The binder, an antibody Fv, covers a surface of bacterial ferredoxin where loops bearing nonpolar side chains adjoin charged residues from helices and a strand. All structures and effects described here come from computational assessment of the interface, and none from experiment.

Target sequence: MAFVVAEPCIKCKYTDCVEVCPVDCFHEGPNFLVIDPDECIDCTLCEPECPVTAIFREEELPEKWEHYTELNADLSQDWPVITEQKDPPPDADEWAEVEEKYEHLER

Starting design: VH: QITLKESGPTLVKPTQTLTLTCTFSGFSLANDVIMVSWIRQPPGKALEWLALIIDKKVLLNNPSLKSRLTVTKDTSKNQVVLTMTNMDPVDTATYYCARRAGLGYFDYWGQGTLVTVSS VL: DIQMTQSPSSLSTSVGDRVTITCRASQGIYSRLAWYQQKPGKAPKLLIYEASTLQSGVASRFSGSGSGTDFTFTISSLQPEDVATYFCQQSYSYSSTFGQGTKLEIK

Computed backbone of the complex, before any changes:
């Protein structure tokens, strides 16, 4: 089982979670992060670090976001690894409490 | 068979530095990603988590003790070492090393070592 | 910091009786709770993880239930060898916290 980055990360991309990942399983897109499920070791360290509570254990992922499991697996194959925390996008705070952000995902 | 064993001094004077070693068998720290915590228990009190080490890159410490704790891993000796500075009588406790399972519980424990801090 | 409040602090009952111990978390932790048994002078022994999963080699009279904030540990029929202190532990965050313990004795 792995952890999954879900919708709250879209347009926020705070990257606090990246600093605590011992296996560097995060991959970055333009406005979203994903976890490579084959590299994740289920250590739970990243989950509490997310300011917008976007990271879930796969089996605890809300039903409305279950499609993010496959999305993380797919995008992690295409997107580059991120190993260090970066500044979030300038407008991240404006999007932190916005819902239904899937349409805003940038591939 | 997986075992953990704590070793180190049982008596330490206030202000001194404590060094404890946890030695593993049945696992390889060189070949496996093993999560290890140090946990202490003052006499008659609740367990208190001290630190977690996964590899040389990731080390997490109890925030209330953060500046006093150092944990290192020696894969060649299959050991994890806790160093705790500026010991005080309130630090008197039994110190355990334990394996942290991926889901955050502790399935293997050392027998523990009582460390008394007294002048 | 997630506080674990355990009740009762001590319990005295008879062999064969049903024992119930509760643990409450200061925030939701899903089912990420473990129960331990500790006898005097010994290290804790894991009995139950993920709220309800029995650890291998543990007697079937031990059980756990609950999710969210309220958790229950049960011994279906108390045996003499069950005299010990029992602790809950939240396994939700890396900064693990433990309940203060319930000392179980036989009348």

Numbering is sequential along each chain. Binder residues carry the prefix VH or VL, and all others belong to the target.

At the start, VH Met35 lies against Cys43, VH Ile54 against Pro22 and Leu45, and VL Tyr94 against Leu45. VH Arg100 hydrogen-bonds to Thr44 and the Cys43 backbone, while VH Lys57 pairs with Asp24. On the charged side, VL Arg32 forms salt bridges with Glu47 and Glu60, VL Glu50 pairs with Arg57, and VL Tyr30 rests on Glu60.

## Mutant 1

Changing VH Leu60 to Val and VL Arg32 to Asn makes predicted affinity fall sharply. VH Leu60 only grazes Leu45, whereas VL Arg32 in CDR-L1 engages Glu47 and Glu60 through salt bridges that a short, neutral asparagine cannot form. That loss is the likelier cause, although the mutant cannot be placed reliably on the target. The starting sequence remains the working design.

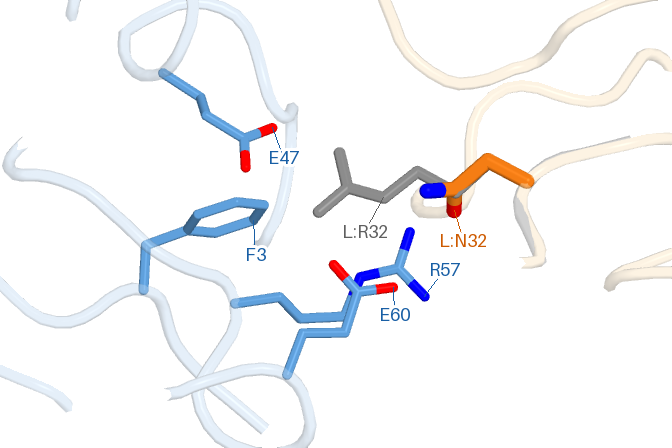
VL Arg32 to Asn, overlaid on the earlier pose near Glu47, Arg57 and Glu60, with the old side chain gray, the new one orange and target residues blue. In every panel, a dashed line is a polar contact in that particular model; some don't hold up in repeat predictions, and the text doesn't count them.

## Mutant 2

With VH Val58 to Phe and VL Glu50 to Trp, the Fv is expected to be a weaker binder, and neither change is kept. VH Val58 lies at the fringe of Val20 and Leu45, and VL Glu50 in CDR-L2 balances the charge of Arg57. No dependable pose emerges, so the lost salt bridge and the added bulk both remain possible explanations.

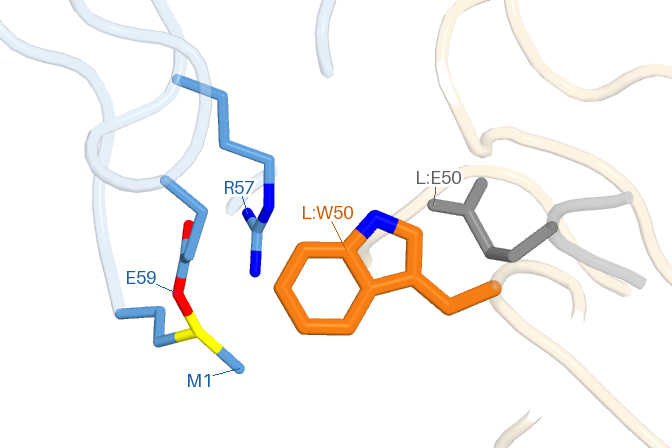
VL Glu50 to Trp, shown with Met1, Arg57 and Glu59.

## Mutant 3

The pairing of VH Leu103 to Gly with VL Tyr92 to Arg is computed to be favorable. In CDR-H3, the leucine only brushes Asp42 and Arg57, but the glycine backbone hydrogen-bonds to both the backbone and side chain of Asp42, perhaps because the loop can now approach more closely. In CDR-L3, the arginine replaces faint contact with Thr44 and Glu47 by a salt bridge to Glu47. VH Lys57 also settles against Val20. Either change could account for the gain, and both enter the working design.

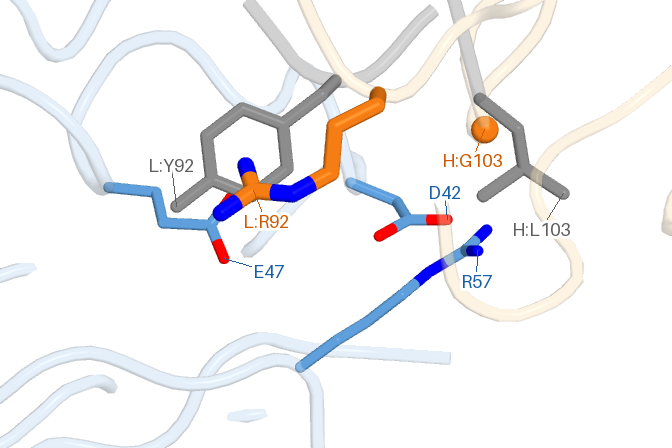
VH Leu103 to Gly and VL Tyr92 to Arg, with Asp42, Glu47 and Arg57.

## Mutant 4

After VH Gly103 to Lys and VL Arg32 to Thr, predicted binding is much weaker, and the mutant is dropped. Its placement is uncertain, leaving only the earlier contacts as a guide. Lysine may hinder the close backbone approach to Asp42, and threonine has neither the reach nor the charge to bridge Glu47 and Glu60.

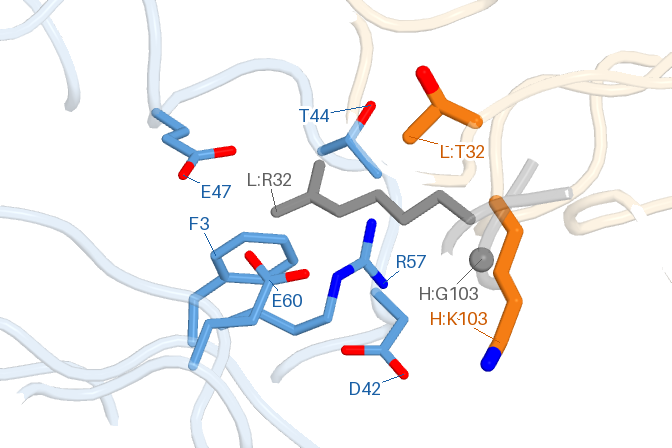
VH Gly103 to Lys and VL Arg32 to Thr, with Asp42, Glu47, Arg57 and Glu60.

## Mutant 5

When VH Val36 to Ile accompanies the reversion of VL Arg92 to Tyr, computed binding goes down. The tyrosine lies against Glu47 and Pro48 but gives up the salt bridge. VH Gly103 also loses its bond to the Asp42 backbone and VH Lys57 leaves Val20, while VL Arg32 gains contact with Arg57. Because VH position 36 makes no lasting contact in either form, the result suggests that VL Arg92 is useful. The working design is unchanged.

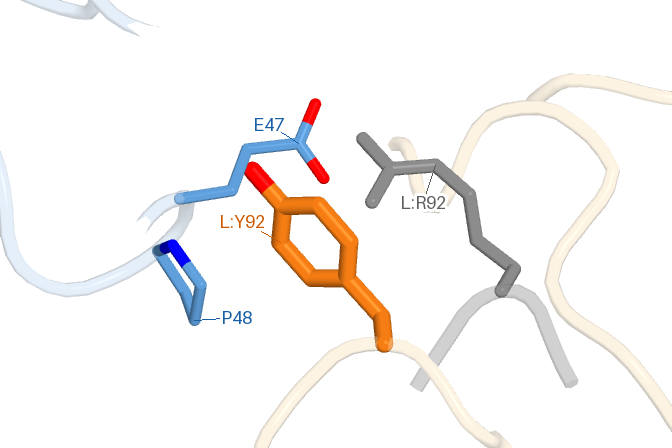
VL Arg92 to Tyr beside Glu47 and Pro48.

## Mutant 6

On changing VH Lys57 to Leu and VL Ser91 to Ala, predicted affinity rises. In the working design, this CDR-H2 lysine hydrogen-bonds to the Glu19 backbone and leans on Val20. Leucine keeps only the Val20 contact, and VH Ile54 withdraws from Leu45. VL position 91 has no stable contact before or after. A nonpolar neighbor may suit Val20, but the contacts do not clearly explain the gain. Both changes are carried forward.

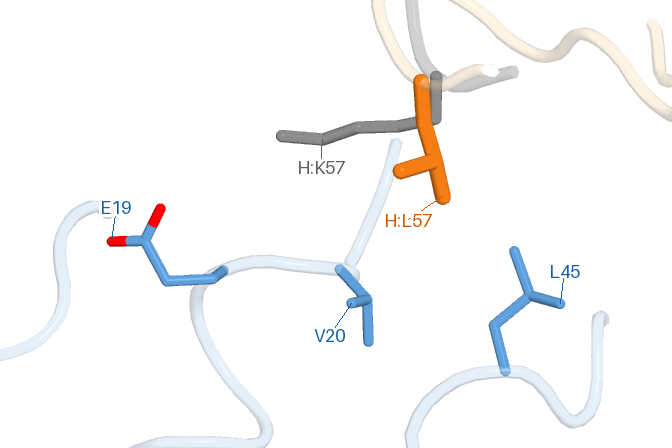
VH Lys57 to Leu, shown with Glu19, Val20 and Leu45.

## Mutant 7

Together, VH Asn31 to Thr and VH Arg100 to Met are computed to be unfavorable and are discarded. VH position 31 stays clear of the target. The methionine side chain cannot reproduce the arginine's hydrogen bonds to Thr44 and the Cys43 backbone, and it scarcely reaches Cys43. New nonpolar contacts, from VH Met35 to Ile41 and from VH Ile54 to Cys43 and Leu45, apparently fail to compensate.

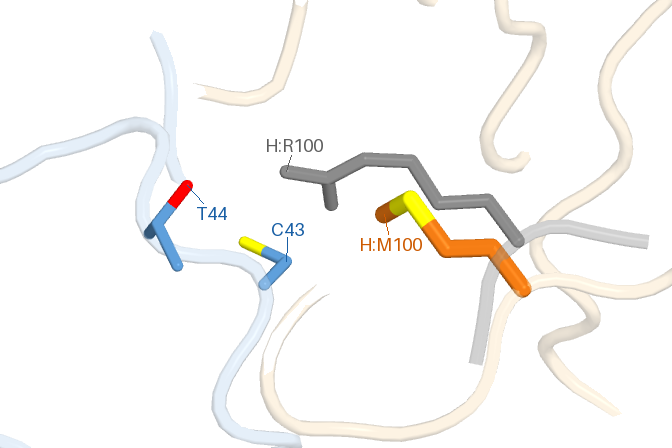
VH Arg100 to Met beside Cys43 and Thr44.

## Mutant 8

VH Ile54 to Thr with VH Leu57 to Lys leaves predicted affinity about the same. The threonine gives up Pro22 and only skims Leu45, the lysine holds no lasting contact with Val20, and VL Tyr94 loses Leu45. Why these losses cost so little is unclear, and the result cautions against crediting VH Leu57 alone for the gain in mutant 6. Neither change is adopted.

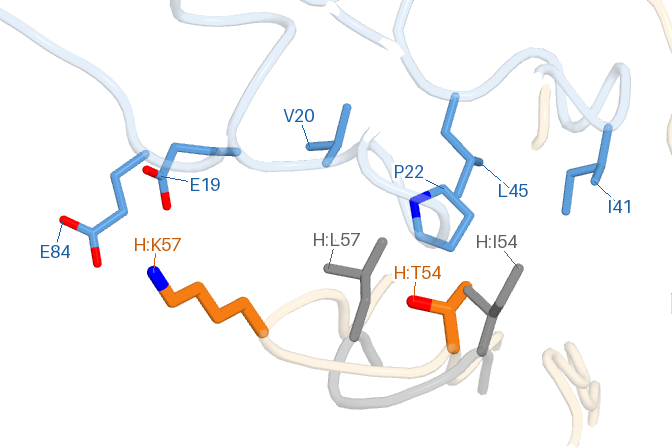
VH Ile54 to Thr and VH Leu57 to Lys, with Glu19, Val20, Pro22 and Leu45.

## Mutant 9

With VH Asp55 to Asn and VL Ser96 to Ala, computed binding holds roughly steady. VH position 55 makes the same glancing contact with Pro22 whether charged or neutral, and VL position 96 does not engage the target in either form. Both appear peripheral, and the working design stays as it is.

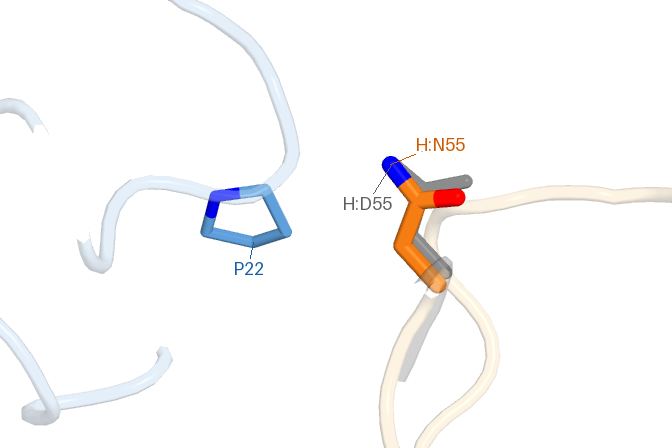
VH Asp55 to Asn near Pro22.

## Mutant 10

The mutant carrying VH Gly102 to Arg and VL Tyr30 to Trp is expected to be a far weaker binder and is set aside. The glycine lightly touches Ile41 and Asp42, and the tyrosine rests on Glu60. Larger side chains may not fit at one or both sites, but without a trustworthy model of the complex this remains conjecture.

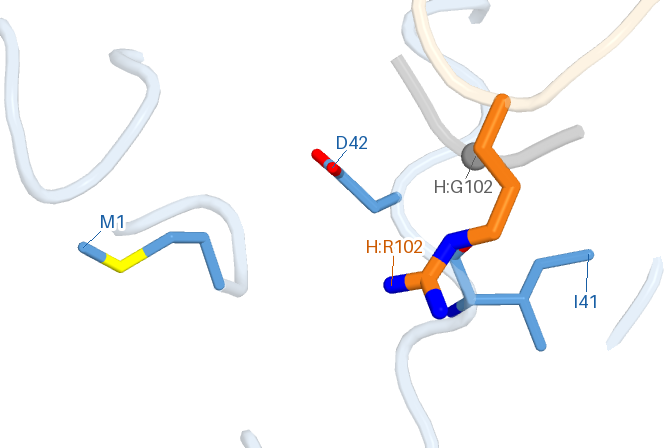
VH Gly102 to Arg, shown with Met1, Ile41 and Asp42.

## Mutant 11

Following VH Leu52 to Val and VH Gly102 to His, predicted affinity falls steeply. The valine loses a marginal contact with Leu45, while the histidine comes to lie on Asp42 and VH Ile54 regains Leu45. These contacts do not explain so large a drop. Taken with mutant 10, it suggests that CDR-H3 needs the small size or backbone freedom of VH Gly102. Neither change is retained.

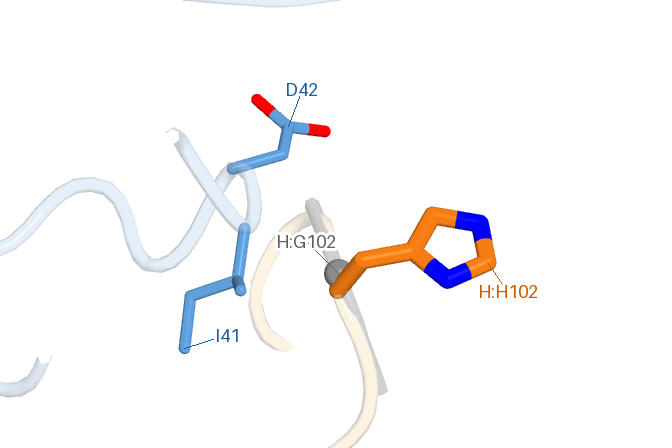
VH Gly102 to His beside Ile41 and Asp42.

## Mutant 12

VH Val33 to Ile and VL Tyr30 to Phe are computed to be about neutral as a pair and are not taken up. The isoleucine in CDR-H1 keeps the contact with Val23 and extends to Pro22. Phenylalanine rests on Glu60 as tyrosine does, which implies that the hydroxyl is dispensable.

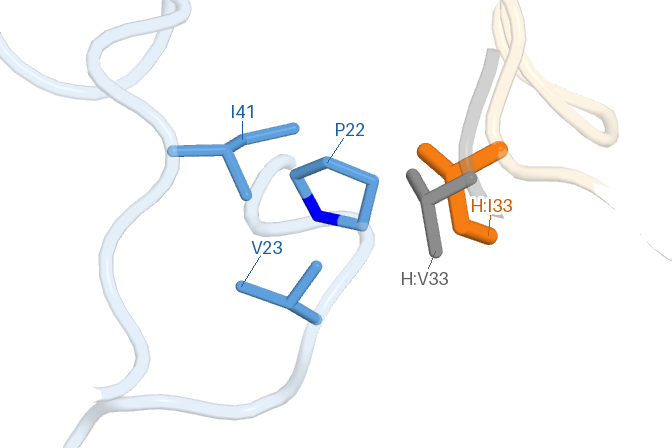
VH Val33 to Ile, shown with Pro22, Val23 and Ile41.

## Mutant 13

For VH Leu57 to Trp combined with VL Tyr30 to Asn, predicted binding is weaker. The tryptophan spreads from Val20 onto Glu19 and Pro22, the asparagine stays on Glu60 and adds a hydrogen bond, and VL Arg32 presses against the like-charged Arg57. The broader contact does not itself explain the decline. Excess bulk at VH position 57 or loss of the ring at VL position 30 may be responsible, and the working design stands.

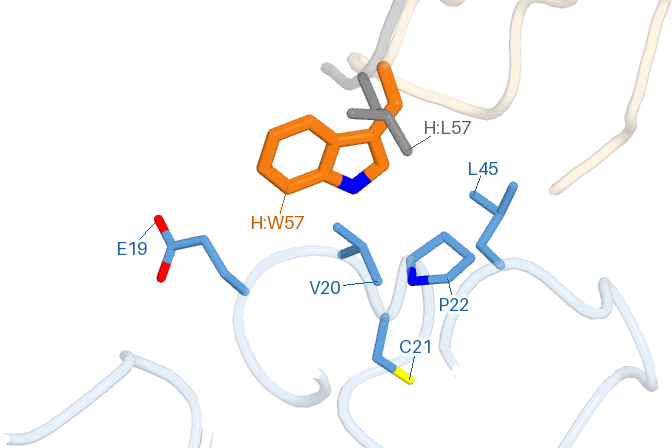
VH Leu57 to Trp, shown with Glu19, Val20 and Pro22.

## Mutant 14

With VH Leu59 to Phe and VL Arg32 to Lys, computed binding goes down markedly, and both changes are rejected. No reliable arrangement of the complex is found. Phenylalanine may be too large where the leucine meets Leu45. Lysine preserves the positive charge but lacks the broad guanidinium group that may let arginine span Glu47 and Glu60.

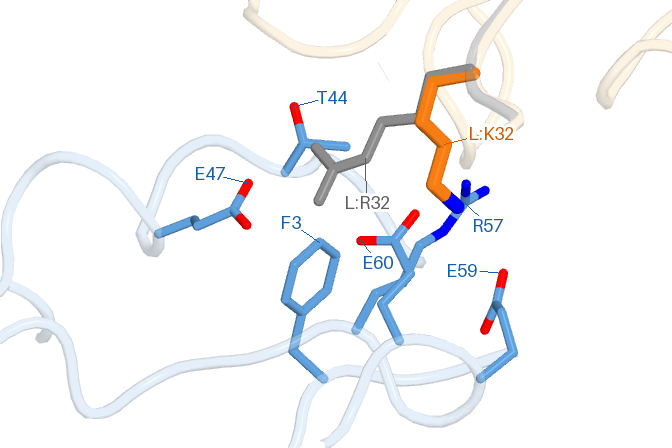
VL Arg32 to Lys, overlaid on the earlier pose near Glu47, Arg57 and Glu60.

## Mutant 15

Introducing VH Arg100 to Trp and VL Ser93 to Tyr is expected to give a weaker binder. The tryptophan lies on Cys43 without the arginine's hydrogen bonds, and the tyrosine reaches Pro48 from a previously unengaged position. Among other shifts, VH Val33 loses Val23 and VH Met35 loses Cys43. As in mutant 7, nonpolar contact seems a poor substitute for hydrogen bonding to this loop. The mutant is not carried forward.

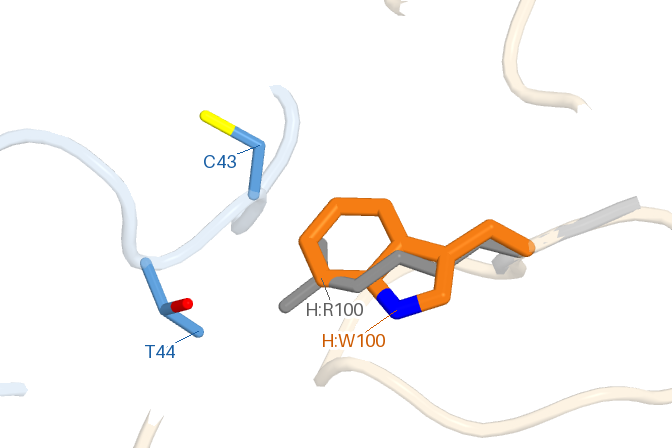
VH Arg100 to Trp beside Cys43 and Thr44.

## Mutant 16

The combination of VH Met35 to Leu and VH Gly103 to Leu is computed to be strongly unfavorable and is not kept. VH position 35 trades Cys43 for Leu45, which VH Ile54 also contacts again. VH Leu103 retains the hydrogen bond to the Asp42 backbone but loses the one to its side chain. This fits the preference for glycine suggested by mutants 3 and 4, although the change at VH position 35 may share responsibility.

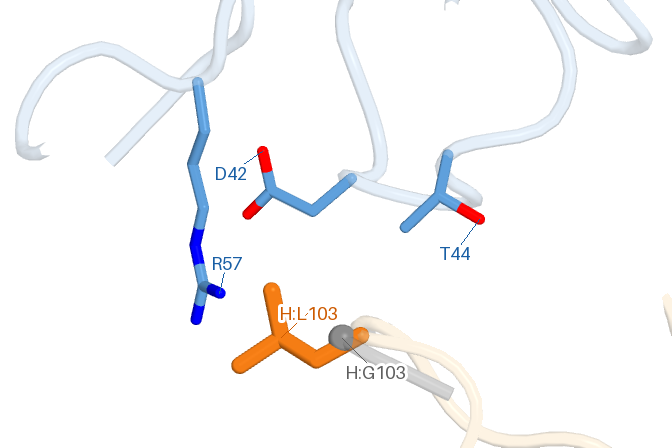
VH Gly103 to Leu, shown with Asp42, Thr44 and Arg57.

## Final design and target preferences

The best design is mutant 6, which differs from the start by VH Lys57 to Leu, VH Leu103 to Gly, VL Ser91 to Ala and VL Tyr92 to Arg. Its predicted binding is much stronger than that of the starting design, and its interface is modelled with moderate confidence.

Final design: VH: QITLKESGPTLVKPTQTLTLTCTFSGFSLANDVIMVSWIRQPPGKALEWLALIIDKLVLLNNPSLKSRLTVTKDTSKNQVVLTMTNMDPVDTATYYCARRAGGGYFDYWGQGTLVTVSS VL: DIQMTQSPSSLSTSVGDRVTITCRASQGIYSRLAWYQQKPGKAPKLLIYEASTLQSGVASRFSGSGSGTDFTFTISSLQPEDVATYFCQQARSYSSTFGQGTKLEIK

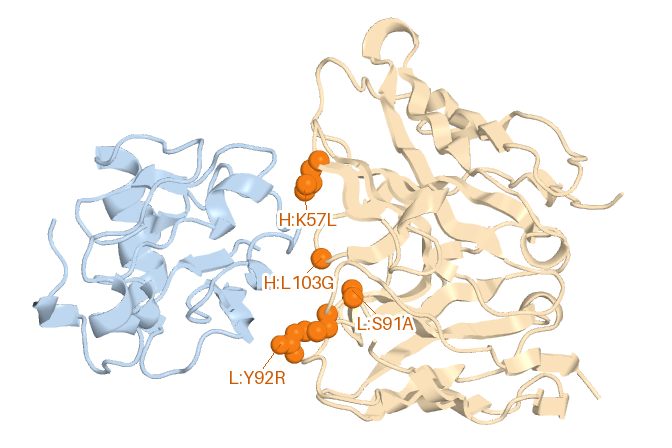
The whole final complex, with the target pale blue, the binder pale orange and the side chains that differ from the start as orange spheres.

Because every mutant carries paired changes, preferences at single positions are inferred. At the target loop from Ile41 to Leu45, the predictions favor a compact CDR-H3, with glycine at VH positions 102 and 103 beside Asp42 and with VH Arg100 donating hydrogen bonds to Cys43 and Thr44. On the charged side, they favor complementary partners: VL Arg32 for Glu47 and Glu60, and VL Glu50 for Arg57, along with a tyrosine or phenylalanine at VL position 30. VL Arg92 also appears helpful, although its salt bridge to Glu47 is not among the main contacts of the final model.

The nonpolar surface is covered by VL Tyr94 and by medium-sized side chains, with VH Val33 on Val23, VH Met35 on Cys43, VH Ile54 on Pro22, VH Leu57 on Val20 and VH Leu59 on Leu45. The predictions argue against placing large aromatics at VH positions 57 to 59, adding bulk at VH positions 102 and 103, exchanging VH Arg100 for a hydrophobic residue, or replacing VL Arg32, even with lysine.